# Mutating an antibody Fv against an archaeal YhbY family protein

The target is a YhbY family RNA-binding protein from Archaea.

Target sequence: MENLRKRLNTSKPSVRIGKAGTDNIIEEIKRQLEDNGLIKIRVLKAARSERSTGEIAKEVADATNSEIIQIVGNSFGLLRRRRSLHTR

Starting Fv, numbered sequentially along each chain: VH: QVQLVQSGAEVKKPGSSVKVSCKASGGSDVGNYIGWVRQAPGQGLEWVGSVDLFDGKTNYARKFQGRVTITADKSSNIAYMELTSLRFEDTAVYYCARLQPPYDDAESEIPPLGVNVWGQGTTVTVSS VL: QSALTQPPSASGSPGQSVTISCTGTYNDIGYGDYVSWYQQHAGKVPKLMIFEVDRRRSGVPDRFSGSKSGNTASLTVSGLQAEDEADYYCSSYVANTGNLVFGGGTKLTVL

The predicted pose of the binder on its target:
């Protein structure tokens, strides 16, 4: 988890959620999760008028079947769920 | 969405060195992890090694240990592979490759997955 | 370290199914679920078809499927079509090395 948070903290958002909401971006988020395993999403002020960044993060994570790694300010990171992990 | 563009073809003499570049552009930069895969004429794919652009950490396949140096320039999103002491059997197409990076932590190993984007290849010919 | 073992060739007629094997060791195939399969048409770059043993990359037809048992992974191509004629490579992530290893490749011919 620490490694994932460090990567997110130094990365630029690759998706921004604005006034149009989340409907048009779910397939793009899925594609980026498939390719990268990890995505950073910025929530713009216009998207937060009725819902918090945390509520939006939960909605998007559920729709993409992914895990929320962190929510920092108005950005959040998602991790693609994997079948197998090696426990150390 | 991510594209990998490699430097041009090289003709080299035995005993010399070659350095191939690979620029990643477009898409997300959250986890640029660049591998190098070569393919000799009529032969299969062979892993050379990798670099994680996040921290510059490298892995080299045992066969190439001591002859290969893989580096990265994070600010430009360019990875480099240098192979020294070239032999005739090093004649191949050298691909750079983008993988999902390892996301290891103290509790779990999350190794890289398969190659999801390939560069166009750089032909290196070792000839006297 | 060692290449994964694939048959050098396979063939089938249109509409038939073909299975390509990929045999390694516990340290590359058996220990985890990191097998991938690539298709390479002549003169082209490889294309990722299957990852994590049995997960199809987006856009890959469902007639391509993967599986593994013990230290052997398999790619099955059902409903063979002419465009499936290509070289196929397996790969896996080798435990504790940070490196991939590839199989030697299988030339699939569609009769």
């Amino acid at each position: 988890m620490e490694n994932l948070r460090k990567r997110l903290n130094t990365s630029k958002p690759s998706v921004r959620i604005g006034k149009a909401g989340t409907d048009n971006i779910i397939e793009e988020i899925k594609r980026q999760l498939e390719d990268n395993g990890l995505i950073k999403i910025r929530v713009l002020k216009a998207a937060r008028s009725e819902r918090s960044t945390g509520e939006i993060a939960k909605e998007v994570a559920d729709a993409t079947n992914s895990e929320i790694i962190q929510i920092v300010g108005n950005s959040f990171g998602l991790l693609r769920r994997r079948r197998s992990l090696h426990t150390r | 969405q991510v594209q990998l563009v490699q430097s041009g073809a090289e003709v080299k003499k035995p005993g010399s060195s070659v350095k191939v570049s690979c620029k990643a552009s477009g898409g997300s930069d959250v986890g640029n992890y660049i591998g190098w895969v070569r393919q000799a004429p009529g032969q299969g794919l062979e892993w050379v090694g990798s670099v994680d652009l996040f921290d510059g950490k490298t892995n080299y396949a045992r066969k190439f240990q001591g002859r290969v140096t893989i580096t990265a320039d994070k600010s430009s999103n360019i990875a480099y592979m240098e192979l020294t002491s070239l032999r005739f059997e090093d004649t191949a197409v050298y691909y750079c490759a983008r993988l999902q990076p390892p996301y290891d932590d103290a509790e779990s190993e999350i190794p890289p997955l398969g190659v999801n984007v390939w560069g166009q290849g750089t032909t290196v010919t070792v000839s006297s | 370290q060692s290449a994964l073992t694939q048959p050098p060739s396979a063939s089938g007629s249109p509409g038939q199914s073909v299975t390509i094997s990929c045999t390694g060791t516990y340290n590359d195939i058996g220990y985890g679920d990191y097998v991938s399969w690539y298709q390479q048409h002549a003169g082209k770059v490889p294309k990722l078809m299957i990852f994590e043993v049995d997960r199809r990359r987006s856009g890959v037809p469902d007639r391509f499927s993967g599986s593994k048992s013990g230290n052997t992974a398999s790619l099955t191509v059902s409903g063979l079509q002419a465009e499936d004629e290509a070289d196929y490579y397996c790969s896996s992530y080798v435990a504790n090395t940070g490196n991939l290893v590839f199989g030697g490749g299988t030339k699939l011919t569609v009769l």

All structures here, and all verdicts on whether binding rises, falls or holds, are computed rather than measured.

## Round 1

Heavy-chain Gln100 grazes target Glu34, Asp35 and Arg80, while heavy-chain Tyr103 and Leu113 graze target Leu79 and Arg80, respectively. Does heavy-chain Q100M+Y103F+L113E damage the interface?

Result: Yes, binding likely suffers, so the starting design remains the running best. The variant cannot be placed reliably on the target, leaving no contacts to interpret.

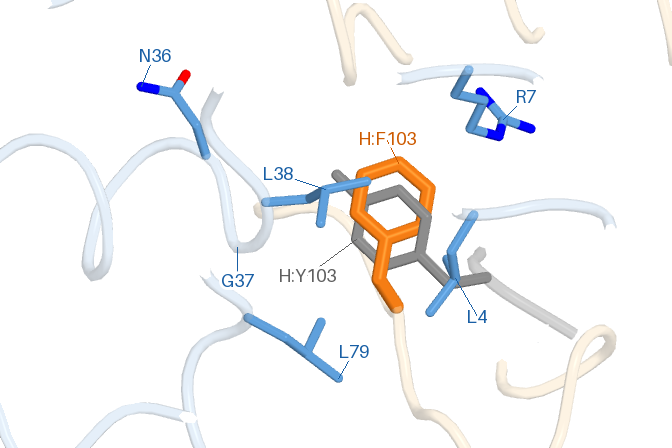
Heavy-chain Y103F near target Leu4, Arg7, Leu38 and Leu79, with the old side chain gray, the new one orange and target residues blue. These views use one predicted model apiece and draw its polar contacts as dashes; some don't hold up in repeat predictions, and the text doesn't count them.

## Round 2

Heavy-chain Asp105 has no lasting target contact, and heavy-chain Gln100 and Tyr103 make only glancing ones. What do you expect of heavy-chain Q100M+Y103F+D105P?

Result: Binding likely improves, and all three mutations carry forward. In a shifted pose, heavy-chain Met100 rests on target Glu34, and heavy-chain Phe103 on target Leu4, Arg7, Gly37 and Leu38. Heavy-chain Pro105 touches target Leu79 and Met1, making a backbone hydrogen bond with the latter. Less polar side chains plausibly suit this largely hydrophobic patch, though no mutation is tested alone.

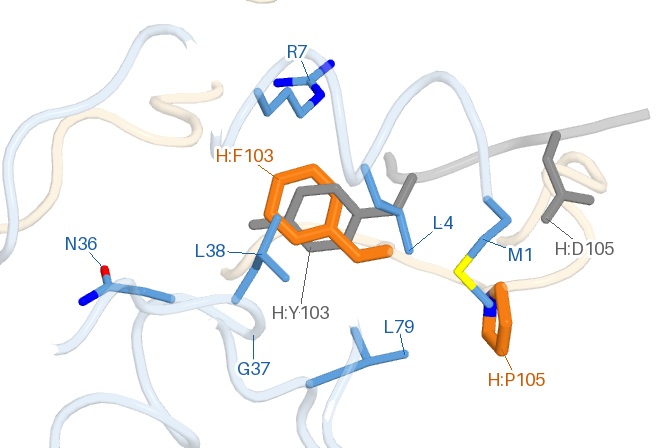
Heavy-chain Y103F+D105P with target Met1, Leu4, Arg7, Leu38 and Leu79.

## Round 3

Heavy-chain Pro102 only just reaches target Arg82. Is predicted binding lower or higher after heavy-chain P102Y?

Result: Much higher in the model, making this the running best. The tyrosine lies against target Arg82, and light-chain Glu52 regains a salt bridge to target Arg80 that was lost in round 2. Aromatic rings pair well with arginine's flat, charged end, which may explain the gain.

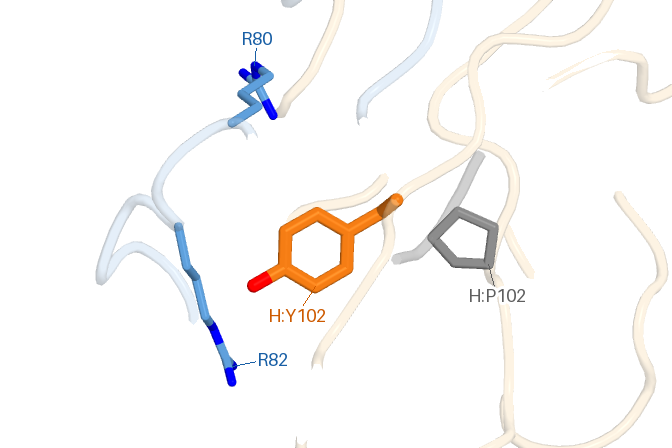
Heavy-chain P102Y with target Arg80 and Arg82.

## Round 4

Heavy-chain Pro101 touches target Asn36. Light-chain Asp54 forms a salt bridge with target Arg83, and light-chain Arg55 sits close to the like charges of target Arg80 and Arg83. Does heavy-chain P101Y with light-chain D54Q+R55A improve binding?

Result: No, predicted binding declines sharply. The tyrosine still touches target Asn36 and adds a backbone hydrogen bond to target Arg80, but both light-chain positions disengage. Losing the salt bridge may outweigh any relief from repulsion.

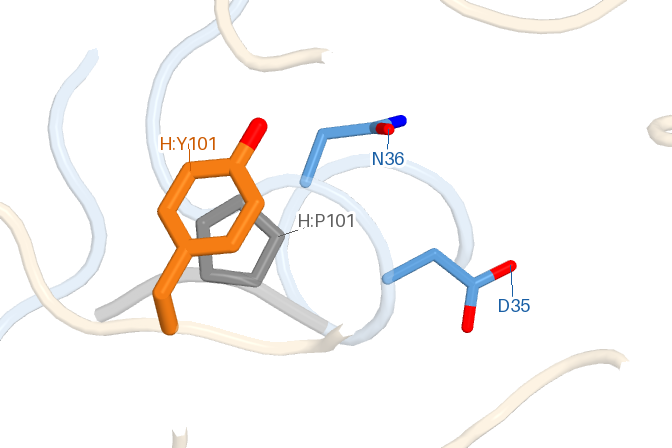
Heavy-chain P101Y with target Asp35 and Asn36.

## Round 5

Light-chain Asp33 brushes target Leu85 and Arg88. Does light-chain D33H harm the interface?

Result: No, binding likely holds, and the running best is unchanged. The histidine settles against target Arg83, Leu85 and His86. These lie near the end of the target chain, where extra contact may be worth little.

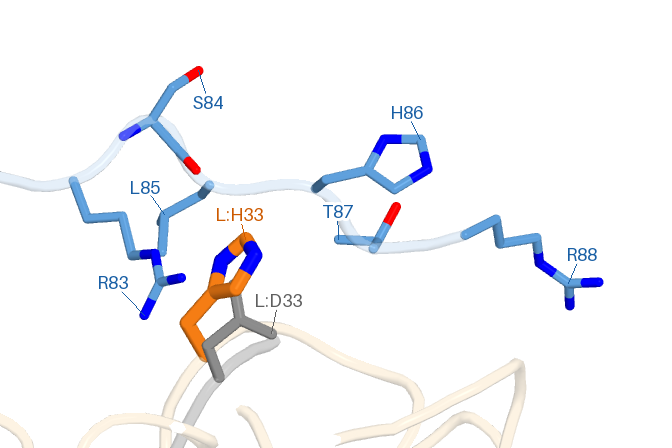
Light-chain D33H with target Arg83, Leu85, His86 and Arg88.

## Round 6

Heavy-chain Pro105 contacts target Met1, Leu4 and Leu79, with a backbone hydrogen bond to the first. How should heavy-chain P105Y compare with the running best?

Result: Binding is likely comparable, so proline stays. Tyrosine keeps the contact and hydrogen bond with target Met1 but leaves both leucines, suggesting that this position need not reach them.

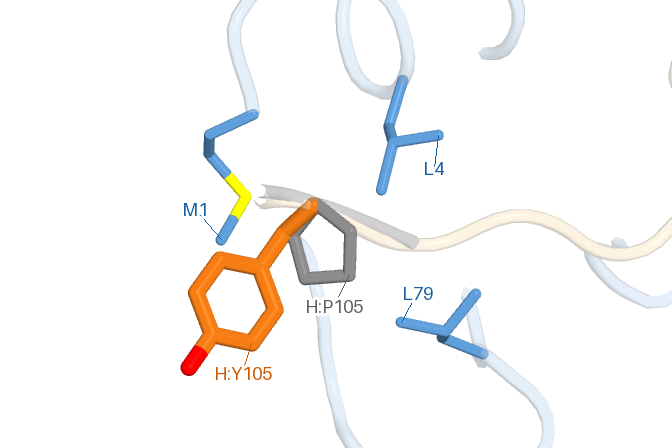
Heavy-chain P105Y with target Met1, Leu4 and Leu79.

## Round 7

Heavy-chain Phe54 lies against target Lys6 and Arg7. Does heavy-chain F54E lower or raise binding?

Result: Predicted binding is far lower. The glutamate touches target Arg7 and hydrogen-bonds to target Thr10, but leaves target Lys6 and makes no salt bridge. Light-chain Glu52 also loses its bridge to target Arg80. Lysine and arginine have long hydrocarbon stems, and covering them with a ring seems more useful here than offering an opposite charge.

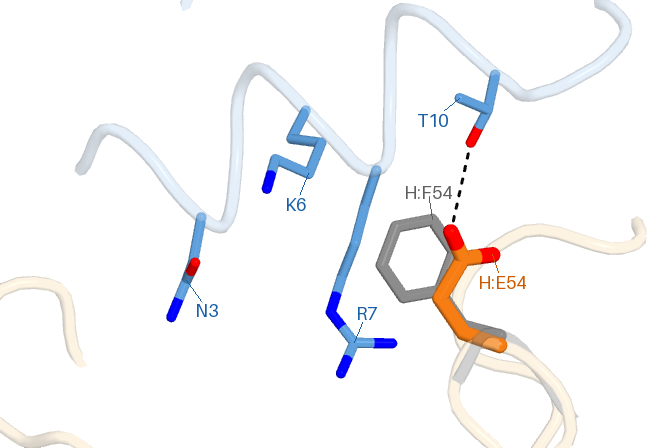
Heavy-chain F54E with target Lys6, Arg7 and Thr10.

## Round 8

Heavy-chain Gly31 skims target Asn36, and heavy-chain Glu109 has no consistent target contact. Does the heavy-chain G31D+E109K version bind better than the running best?

Result: Yes, predicted binding improves, and both mutations carry forward. Neither new residue steadily touches the target. Elsewhere, heavy-chain Arg98 and Asn116 gain hydrogen bonds to target Asp35, and heavy-chain Val30 moves from target Leu38 to Asn36. The benefit may be indirect, through loop positioning, and cannot be assigned to either mutation.

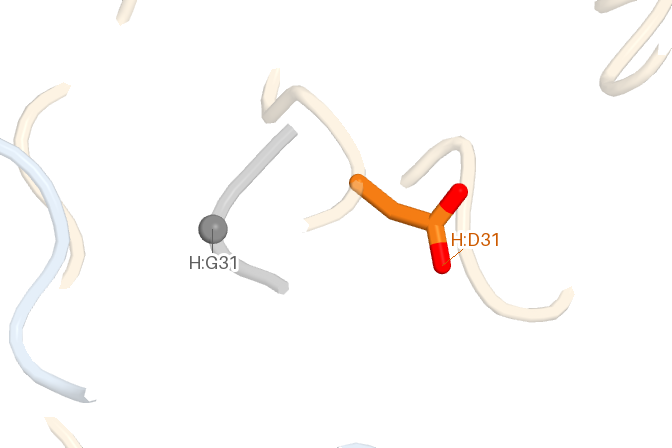
Heavy-chain G31D, with the old binder laid onto the new pose and no target residue close enough to draw.

## Round 9

Heavy-chain Pro111 makes no sustained contact with the target. Does heavy-chain P111Y damage the interface?

Result: Yes, binding likely suffers. The tyrosine finds no partner either, and heavy-chain Asp104 loses its salt bridge to target Arg82. Proline restricts the backbone, so it may help hold this loop, CDR-H3, in a useful shape.

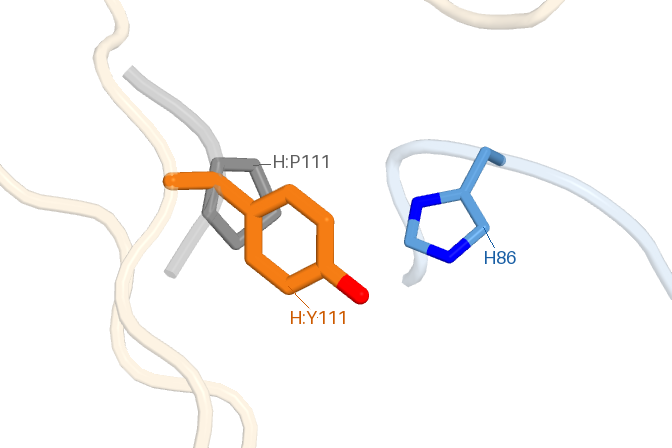
Heavy-chain P111Y with target His86.

## Round 10

Heavy-chain Asp29 touches target Lys12, heavy-chain Leu113 grazes target Arg80, and light-chain Asn96 has no steady partner on the target. What is the expected effect of heavy-chain D29V+L113E with light-chain N96S?

Result: Binding is likely much impaired. The valine contacts target Asn36 instead of Lys12, and the serine stays unengaged. The glutamate forms salt bridges with target Arg80 and Arg82, while heavy-chain Asp104 loses its bridge to the latter. Removing the acid beside target Lys12 may contribute, but its share is unresolved.

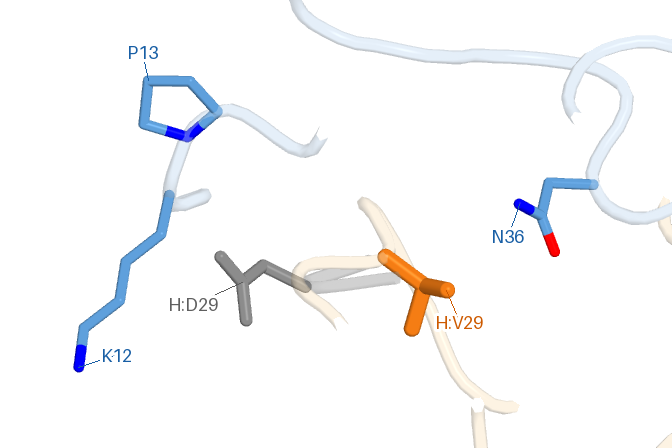
Heavy-chain D29V with target Lys12, Pro13 and Asn36.

## Round 11

Heavy-chain Phe103 nestles among target Leu4, Arg7, Gly37, Leu38 and Leu79. Is binding lower or higher after heavy-chain F103M?

Result: Much lower, by prediction. Methionine reaches only target Leu4 and Gly37. Since it too is hydrophobic, this single mutation suggests that the patch needs the breadth and rigidity of a ring.

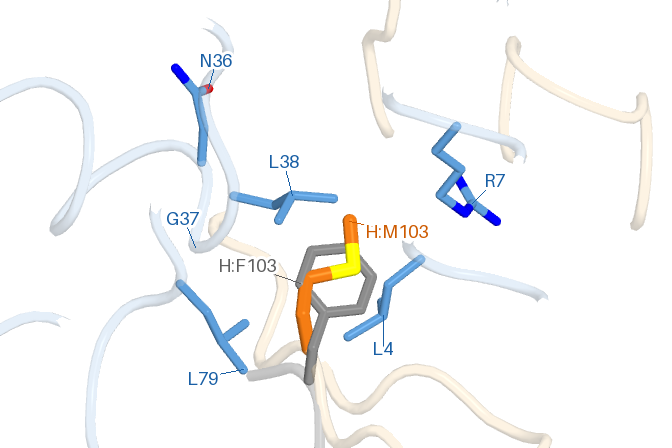
Heavy-chain F103M with target Leu4, Arg7, Gly37, Leu38 and Leu79.

## Round 12

Heavy-chain Pro101 rests on target Asn36, and heavy-chain Pro105 now only brushes target Met1. Does heavy-chain P101R+P105V improve on the running best?

Result: No, predicted binding declines. The valine contacts target Met1. The new arginine makes a backbone hydrogen bond to target Arg80 but brings its charge close to target Arg7. Repulsion, or a looser loop without these prolines, could be responsible.

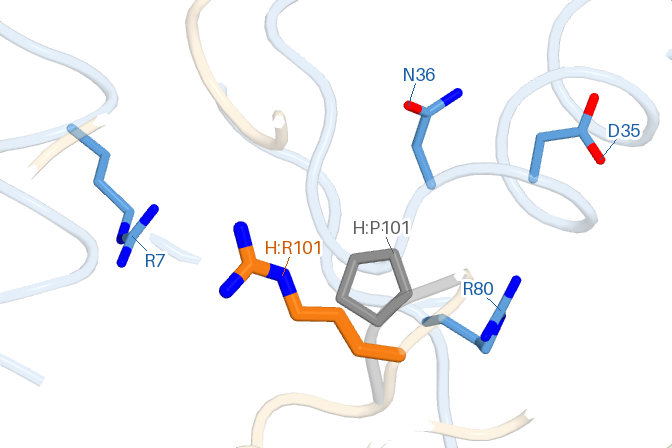
Heavy-chain P101R with target Arg7, Asn36 and Arg80.

## Round 13

Heavy-chain Phe54 covers target Lys6 and Arg7, and light-chain Phe51 touches target Glu34. Light-chain Glu52 has a salt bridge to target Arg80 and a backbone hydrogen bond to target Arg83. Does heavy-chain F54L with light-chain F51H+E52S hurt the interface?

Result: Yes, binding likely suffers badly. The histidine hydrogen-bonds to target Glu34, but the leucine misses target Lys6, and the serine keeps only the backbone bond. The lost ring and salt bridge echo round 7 and may both matter.

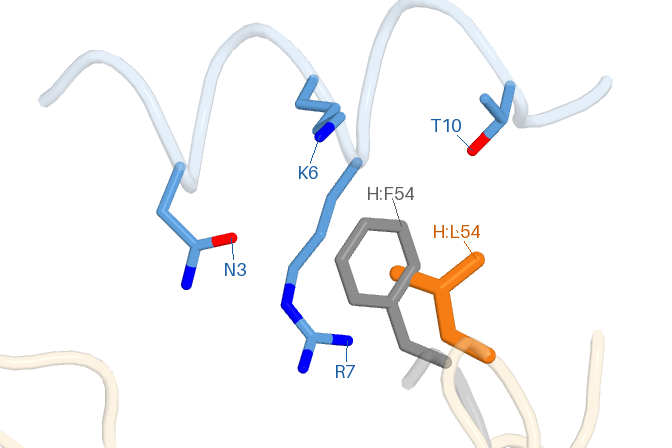
Heavy-chain F54L with target Asn3, Lys6, Arg7 and Thr10.

## Round 14

Heavy-chain Arg98 hydrogen-bonds to target Asn36 and the backbone of target Asp35, while heavy-chain Phe103 occupies the target's leucine patch. What outcome would you expect from heavy-chain R98H+F103Y?

Result: Binding is likely impaired. Tyrosine keeps the same neighbours, but the shorter histidine loses the hydrogen bonds. Either that loss or a hydroxyl in hydrophobic surroundings could explain the decline.

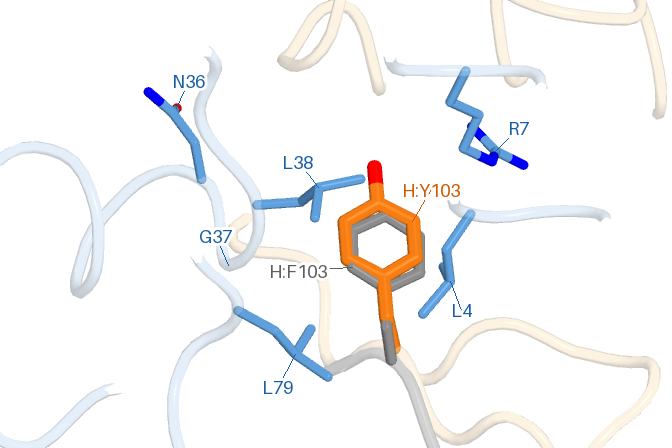
Heavy-chain F103Y with target Leu4, Arg7, Leu38 and Leu79.

## Round 15

Light-chain Arg57 forms salt bridges with target Glu34 and Asp35, light-chain Tyr34 lacks a stable target contact, and heavy-chain Phe103 covers the leucine patch. Does binding fall or rise after heavy-chain F103W with light-chain Y34N+R57Y?

Result: It is predicted to fall steeply. Tryptophan retains the patch and adds a hydrogen bond to the backbone of target Asn36, while the new asparagine stays unengaged. Light-chain Tyr57 touches both target acids and hydrogen-bonds to Asp35, but cannot balance their charge. That is a plausible cause, although tryptophan's bulk may also count.

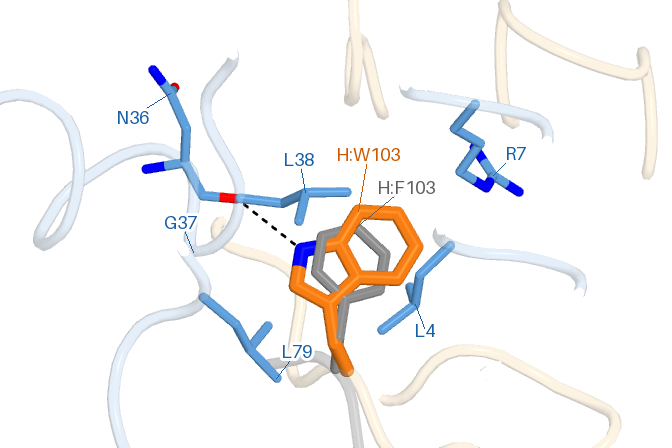
Heavy-chain F103W with target Leu4, Arg7, Asn36, Leu38 and Leu79.

## Round 16

Heavy-chain Leu113 makes only faint contact with target Arg80. Does heavy-chain L113E alone improve binding?

Result: No, predicted binding is on a par, and leucine stays. Glutamate forms salt bridges with target Arg80 and Arg82, but heavy-chain Asp104 again loses its own, so the exchange may cancel out. This suggests that the decline in round 10 involves the accompanying mutations.

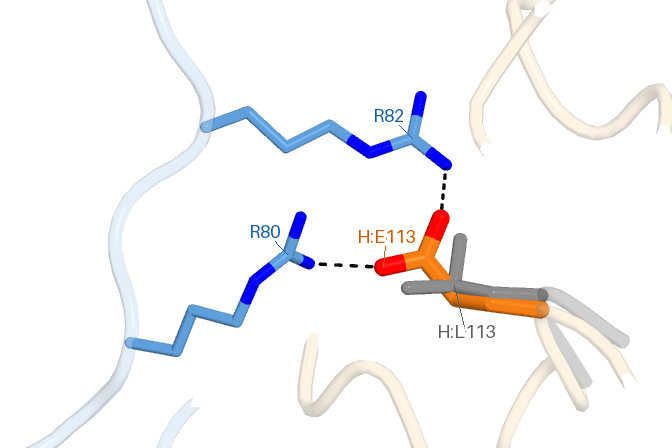
Heavy-chain L113E with target Arg80 and Arg82.

## Round 17

Heavy-chain Asp29 contacts target Lys12, heavy-chain Leu113 skims target Arg80, and light-chain Phe51 rests on target Glu34. Is heavy-chain D29L+L113I with light-chain F51W damaging?

Result: Yes, binding likely suffers greatly. Heavy-chain Leu29 loses touch with the target, and the isoleucine still only skims it. The tryptophan extends onto target Arg80, which loses its salt bridge with light-chain Glu52. Crowding there and the missing acid at heavy-chain position 29 are both possible causes.

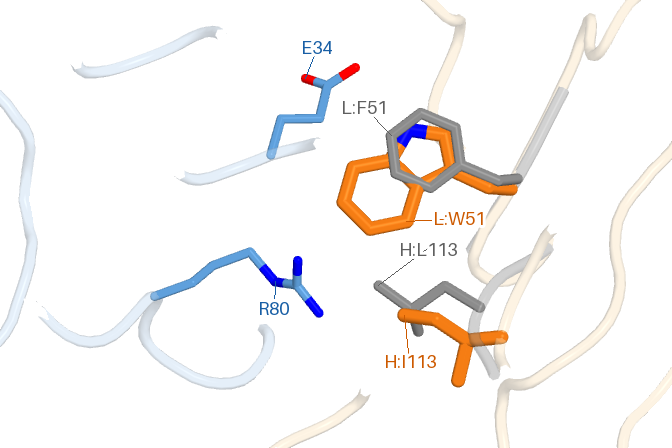
Light-chain F51W and heavy-chain L113I with target Glu34 and Arg80.

## Round 18

Heavy-chain Phe103 spans the leucine patch, while light-chain Tyr34 has no regular target partner. How should heavy-chain F103S with light-chain Y34E fare against the running best?

Result: Binding is likely severely impaired. The pose shifts, and the glutamate gains a salt bridge to target Arg82, but the serine touches only target Leu4. Given round 11, uncovering the patch is the probable cause.

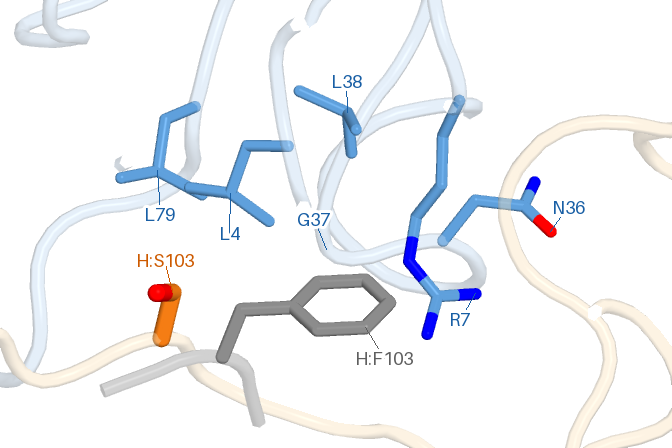
Heavy-chain F103S with target Leu4, Arg7, Leu38 and Leu79.

## What the predictions favor

The overall best design comes from round 8 and is predicted to bind far better than the start. It carries heavy-chain G31D+Q100M+P102Y+Y103F+D105P+E109K, with the light chain unchanged.

Final sequence: VH: QVQLVQSGAEVKKPGSSVKVSCKASGGSDVDNYIGWVRQAPGQGLEWVGSVDLFDGKTNYARKFQGRVTITADKSSNIAYMELTSLRFEDTAVYYCARLMPYFDPAESKIPPLGVNVWGQGTTVTVSS VL: QSALTQPPSASGSPGQSVTISCTGTYNDIGYGDYVSWYQQHAGKVPKLMIFEVDRRRSGVPDRFSGSKSGNTASLTVSGLQAEDEADYYCSSYVANTGNLVFGGGTKLTVL

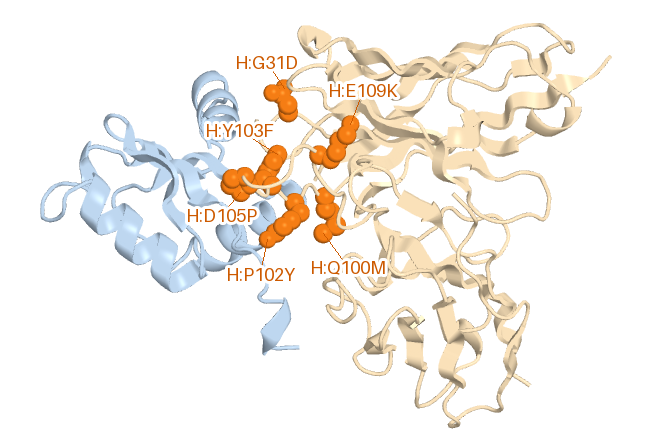
The final complex, with the target pale blue, the binder pale orange and side chains that differ from the start as orange spheres.

Most clearly, the predictions favor aromatic rings at three heavy-chain positions, each supported by a single mutation. Phe103 covers the patch around target Leu4, Leu38 and Leu79, Tyr102 meets target Arg82, and Phe54 lies on target Lys6 and Arg7.

Combined mutations suggest, less firmly, keeping the charged residues around them. Light-chain Glu52 and Asp54 pair with target Arg80 and Arg83, and light-chain Arg57 with target Glu34 and Asp35. Heavy-chain Arg98 hydrogen-bonds to target Asp35 and Asn36, and heavy-chain Asp29 sits by target Lys12. Away from direct contact, the models prefer heavy-chain Pro111 and the heavy-chain pair Asp31 and Lys109.

They disfavor replacing those phenylalanines with non-aromatic side chains, trading away established salt bridges and, possibly, putting positive charge near target Arg7. Extra contacts alone, as at light-chain position 33 or heavy-chain position 113, bring no predicted gain.